The target was a thiol-disulfide isomerase-like thioredoxin from Belliella.

Target sequence: MLQELKTDTLQNLIKENEKVVVQYGATWCGNCRIMKPKMKRLSNDYEGITFLYVDAEKLPESRKLASVTNLPTFATFSGGSLVNQIQTNKEEALKTLIDEIANN

Starting minibinder sequence: GLTQEQREYFLEQVRAFKKKLDELIAEGASEEEIEKLFSQHDEMNRLYFKEQGFSEEQREELMAMYDLVV

All structures and outcomes below came from computational prediction, and none was measured in a laboratory.

## Step 1

The binder swaps Asp42→Glu, Arg46→Phe and Tyr66→Leu ranked lower than the starting sequence, which remained the parent. Asp42, in helix 2, had lain against target Trp28 and Cys29 and hydrogen-bonded to target Gly30 and Asn31. Arg46 had rested on target Trp28, and Tyr66 on target Gly30. The variant had no reliable pose. Glutamate's extra length may have spoiled the hydrogen bonds, but no swap was tested alone.

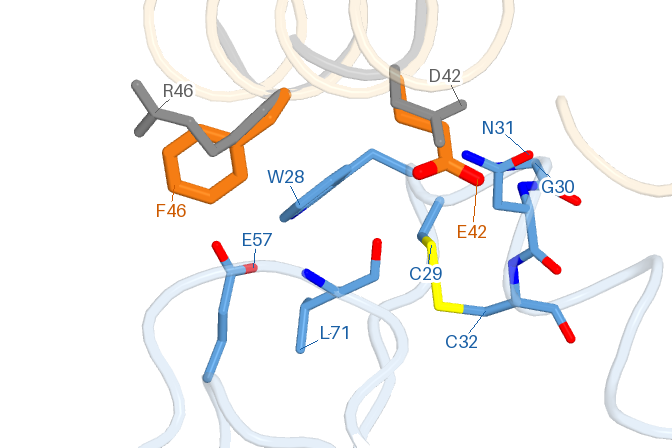
Asp42→Glu and Arg46→Phe overlaid on the parent pose near target Trp28–Cys32, with old side chains gray, new ones orange and target residues blue. Throughout, dashed lines are the polar contacts of just the one model drawn; the description keeps to bonds found in a majority of the models.

## Step 2

Ile25→Lys, Phe38→Gly and Ser39→Asn gave a predicted gain and became the parent sequence. In helix 2, Gly38 gave up most of phenylalanine's packing against target Asn31 and Ile34, while Asn39 formed a hydrogen bond to that asparagine, which serine had only grazed. Position 25, in helix 1, made no lasting target contact either way.

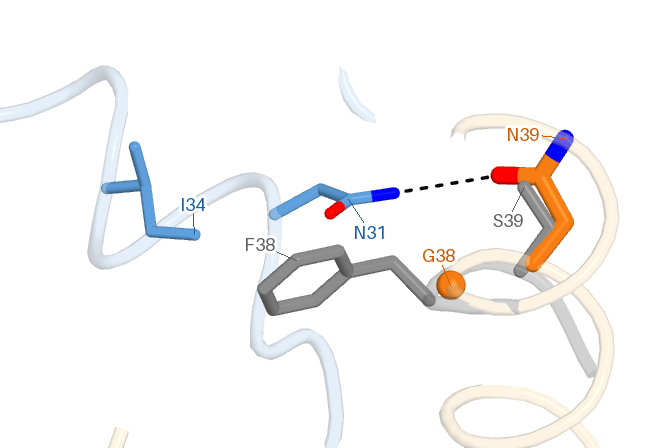
Phe38→Gly and Ser39→Asn beside target Asn31 and Ile34.

## Step 3

Gly38→Phe, Asn39→Ser and Asn45→Val left the ranking essentially unchanged and were not kept. Phe38 regained its packing, and Val45 sat more closely on target Trp28, but Ser39 and Asp42 lacked the parent's hydrogen bonds to the target Asn31 side chain. Nonpolar contact may have offset the polar losses.

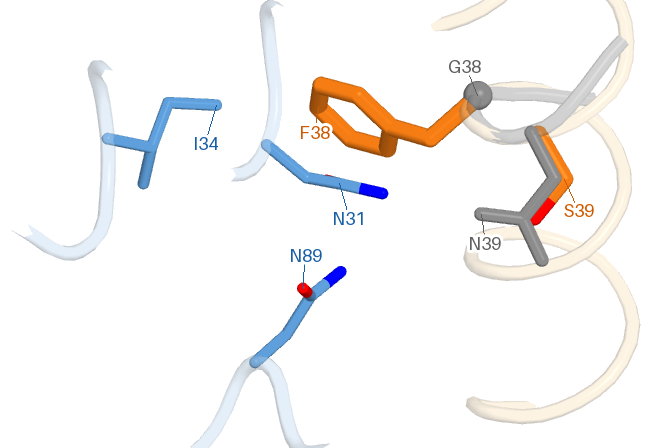
Gly38→Phe and Asn39→Ser with target Asn31, Ile34 and Asn89.

## Step 4

Arg46→Glu with Arg59→Gln produced a large predicted loss, so the parent stood. The arginines had packed against target Trp28 and Thr27, respectively, and the variant could not be placed with confidence. Removing two positive charges and adding a negative one near target Glu57 was plausibly unfavorable.

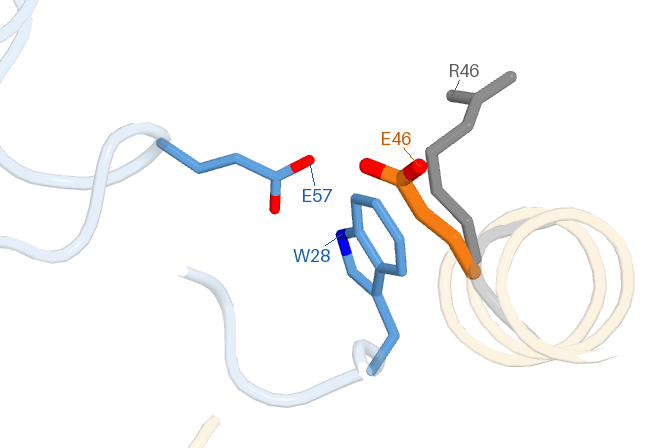
Arg46→Glu overlaid on the parent pose near target Trp28 and Glu57.

## Step 5

Arg59→Glu alone ranked far lower and was discarded. This helix 3 arginine had contacted target Thr27 and, in the starting design, formed a salt bridge with target Glu57. No dependable pose emerged, but repulsion between the two glutamates was a likely explanation.

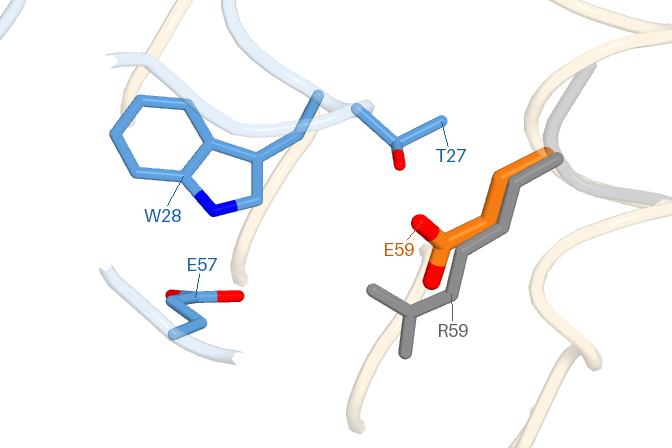
Arg59→Glu overlaid on the parent pose near target Thr27, Trp28 and Glu57.

## Step 6

Predicted binding was weaker with Glu31→Gln, Arg46→Ser and Arg59→Glu, which were dropped. Besides repeating the charge reversal at 59, the variant removed the charge that binder Glu31 had paired with target Lys90, and shortened a side chain lying on target Trp28. Its pose was uncertain, and the contacts did not explain why it fell less than Arg59→Glu alone.

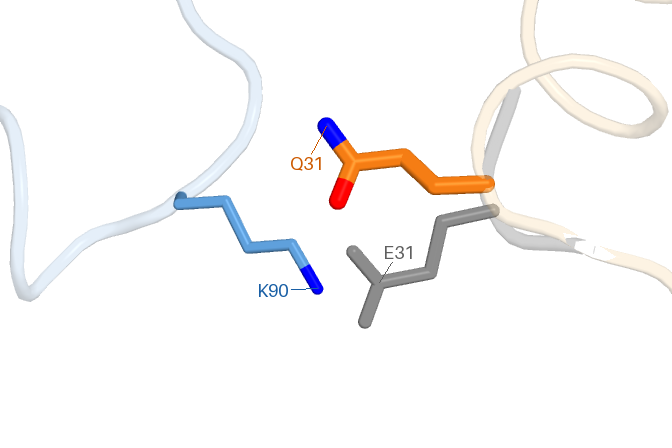
Glu31→Gln overlaid on the parent pose beside target Lys90.

## Step 7

Glu31→Ser, Asp42→Asn and Arg59→Glu were predicted to be highly damaging, and the parent was retained. Serine could not replace the salt bridge to target Lys90, and neutral asparagine might accept hydrogen bonds from the target Gly30–Asn31 backbone less well than aspartate. With no trustworthy pose, and Glu59 already costly alone, neither effect was established.

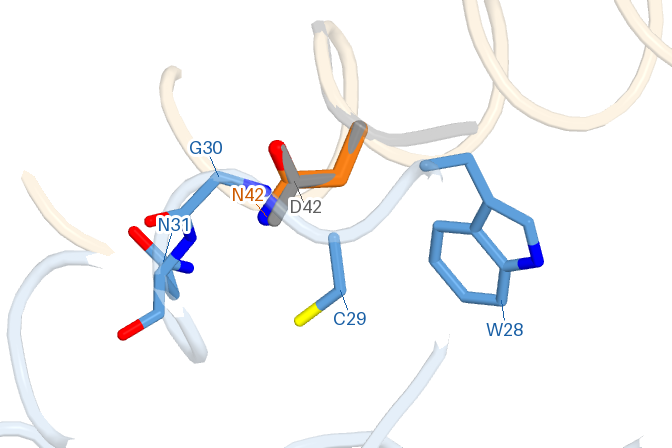
Asp42→Asn overlaid on the parent pose near target Trp28–Asn31.

## Step 8

The single swap Glu35→Arg ranked far higher and gave the new parent sequence. Glutamate had only brushed target Asn89, whereas arginine lay along the target's Gln87–Asn89 loop and made a backbone hydrogen bond with target Asn31. Binder Glu31 lost its salt bridge with target Lys90 but gained a hydrogen bond to the target Asn89 backbone, and Asp42 lost its bond to the target Asn31 side chain. Arginine's long reach across the loop probably outweighed those losses.

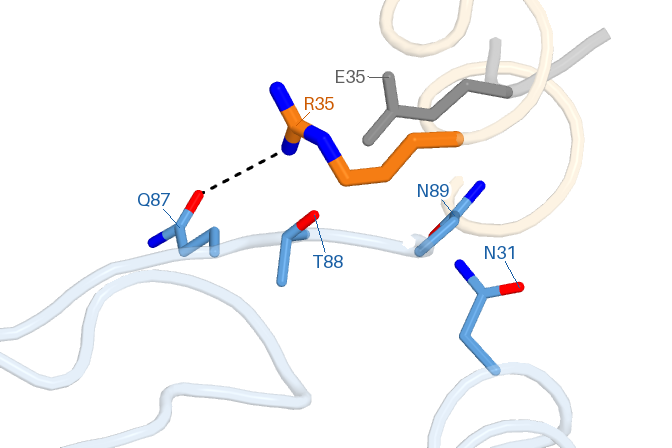
Glu35→Arg with target Asn31 and Gln87–Asn89.

## Step 9

A large predicted loss followed Glu31→Thr, Arg35→Glu and Glu56→Gln, and none was adopted. The variant, whose placement was unreliable, undid the preceding swap and altered two well-connected glutamates. Binder Glu31 had hydrogen-bonded to target Thr88 and Asn89, while Glu56 had hydrogen-bonded to target Thr27 and paired with target Lys58. Losing Arg35 probably accounted for at least part of the decline.

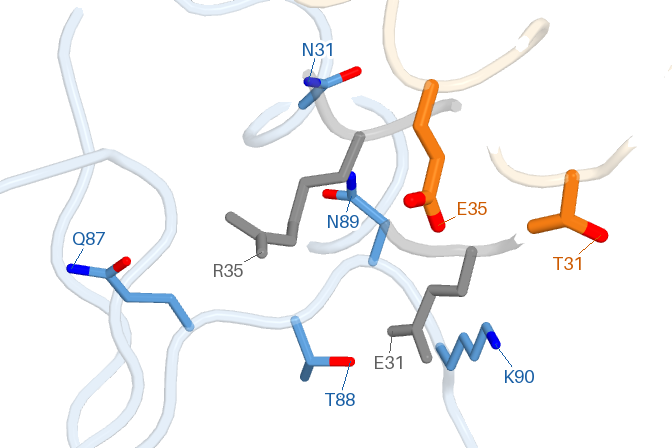
Arg35→Glu and Glu31→Thr with target Asn31 and Gln87–Lys90.

## Step 10

Glu31→Leu, Arg35→Phe and Phe49→Met ranked far below the parent, which stayed. The first two put hydrophobic groups opposite the polar target Gln87–Lys90 loop, where they could offer no side-chain hydrogen bonds. The third removed an aromatic partner of target Trp28. No convincing pose was found to separate these effects.

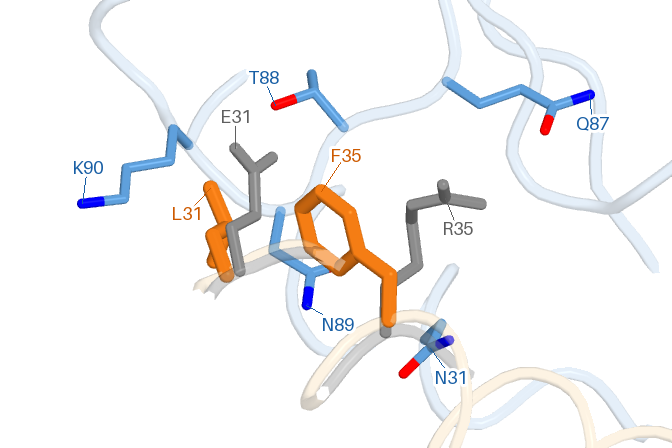
Arg35→Phe and Glu31→Leu overlaid on the parent pose near target Asn31 and Gln87–Lys90.

## Step 11

With Glu31→Tyr and Gly38→Arg, predicted binding was much weaker, and the pair was set aside. The binding geometry was unresolved. Tyrosine may have been unable to reproduce glutamate's hydrogen bonds to target Thr88 and Asn89, and arginine added bulk and charge where glycine had scarcely met target Asn31.

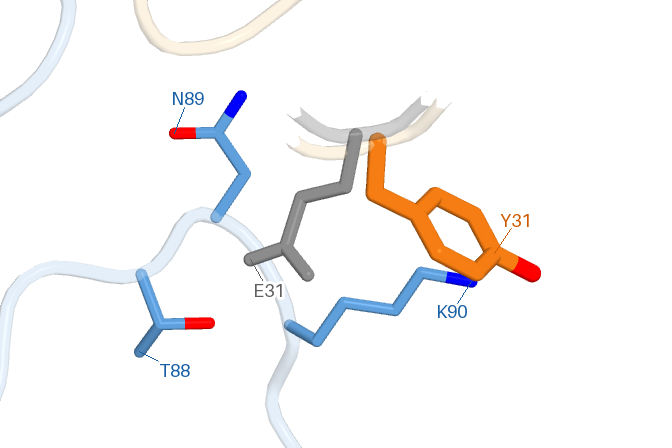
Glu31→Tyr overlaid on the parent pose near target Thr88–Lys90.

## Step 12

Glu31→Leu with Gly38→Phe also ranked far lower and was not carried forward. Leucine lacked the carboxylate that had bonded to the target loop, and the pose was again uncertain. Phe38 had been tolerated in step 3, which cast suspicion on Leu31, although Phe38 might have fitted less well beside Arg35 and Asn39.

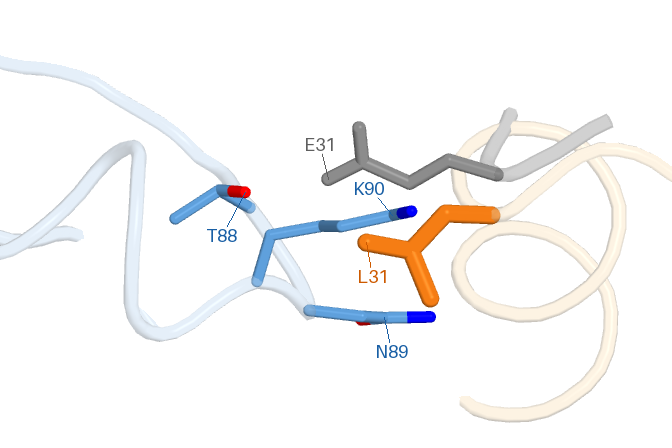
Glu31→Leu overlaid on the parent pose near target Thr88–Lys90.

## Step 13

His41→Gln and Leu68→Ala were predicted to be advantageous and entered the parent sequence. Neither position, in helices 2 and 3 respectively, touched the target consistently before or after. However, binder Asn45 now packed on target Trp28 and hydrogen-bonded to its backbone, suggesting an indirect effect on how helix 2 sat.

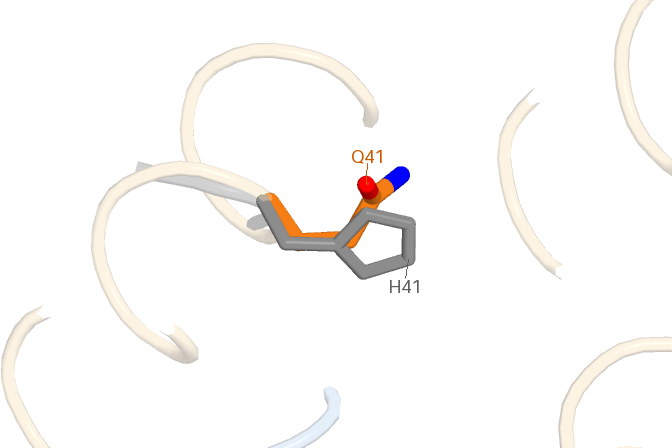
His41→Gln, with no target residue close enough to be drawn.

## Step 14

Ser55→Thr, Arg59→Lys and Ala64→Glu ranked higher and were carried forward together. Lys59 preserved both the positive charge and the packing on target Thr27. Glu64 made marginal contact with target Arg33, perhaps adding some charge attraction, while loop position 55 had no steady target partner. These small contact changes did not clearly explain the gain.

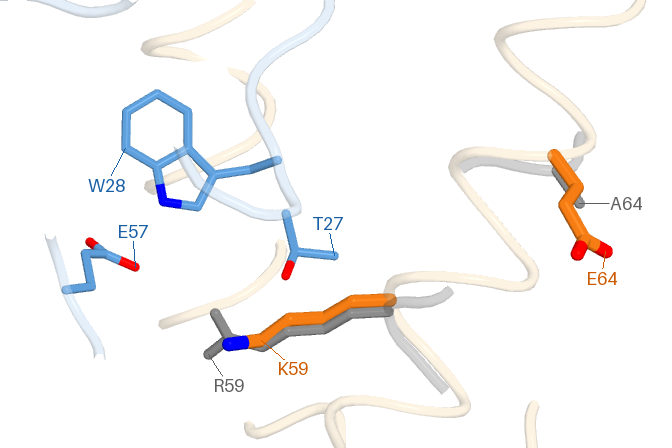
Arg59→Lys and Ala64→Glu, with target Thr27, Trp28 and Glu57.

## Step 15

Gly38→Glu, Arg46→Glu and Asp67→Arg brought a large predicted loss and were rejected. Gly38 had hardly touched target Asn31, Arg46 had lain on target Trp28, and Asp67 had formed a salt bridge with target Arg33. The variant lacked a credible pose, but it may have set like charges together twice: Glu46 near target Glu57, and Arg67 near target Arg33.

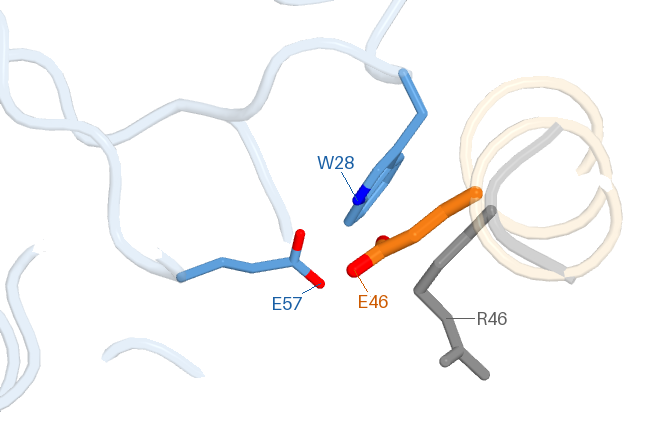
Arg46→Glu overlaid on the parent pose near target Trp28 and Glu57.

## Step 16

Arg46→Lys and Asp67→Met were predicted to be tolerated, ranking about level with the parent, which was kept. Lys46 still packed on target Trp28 and retained a positive charge. Met67 stayed against target Arg33 without the salt bridge, suggesting that this ion pair was dispensable here.

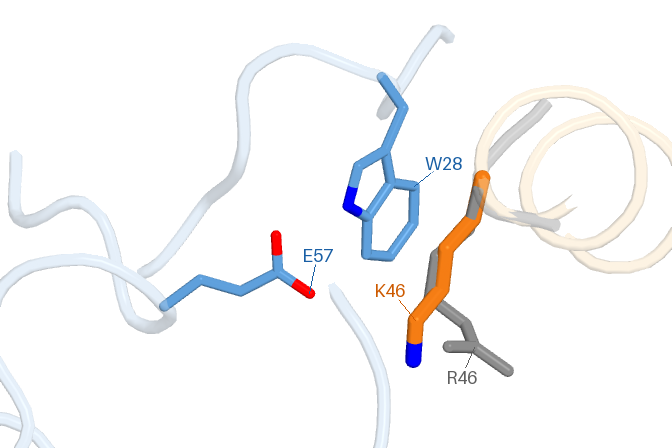
Arg46→Lys with target Trp28 and Glu57.

## Final design and target preferences

The best design came from step 14 and combined the swaps of steps 2, 8, 13 and 14. It ranked far higher than the starting sequence, with a confidently predicted interface.

Final sequence: GLTQEQREYFLEQVRAFKKKLDELKAEGASEEEIRKLGNQQDEMNRLYFKEQGFTEEQKEELMEMYDAVV

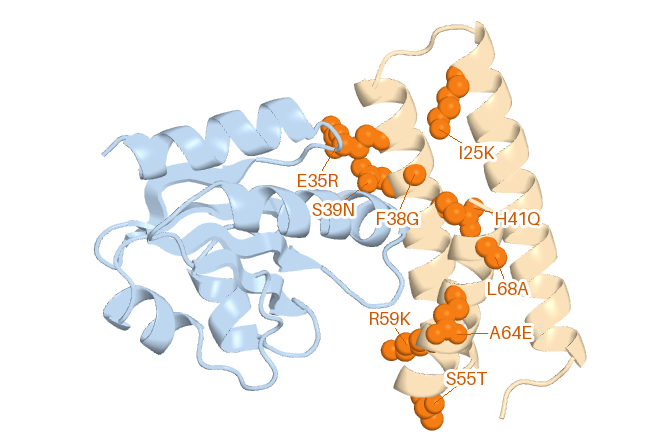
The final complex, with the target pale blue, the binder pale orange and side chains that differ from the start as orange spheres.

The predictions favored a binder whose helices 2 and 3 covered target Thr27–Arg33 and reached the target Thr88–Lys90 loop. At that loop, the clearest preference was for long, basic Arg35, the only swap to give a predicted gain on its own. Glu31 lay alongside it, against target Lys90. Every variant replacing this glutamate ranked lower, although each carried other swaps.

At the center, short, acidic Asp42 bonded to the target Gly30–Asn31 backbone, Asn39 to target Asn31 and Asn45 to the target Trp28 backbone. Arg46, Phe49 and Met63 supplied long or aromatic surfaces around that tryptophan, and Tyr66 covered target Gly30. Arginine or lysine suited positions 46 and 59, near target Glu57, while acidic Glu56 met target Lys58, and Glu60 and Asp67 met target Arg33. Methionine also appeared acceptable at 67.

The predictions most directly disfavored glutamate at 59 and, relative to arginine, at 35. Evidence from combined swaps also argued against glutamate at 46, arginine at 67, charged residues at 38, replacing Asp42, and hydrophobic side chains at 31 and 35.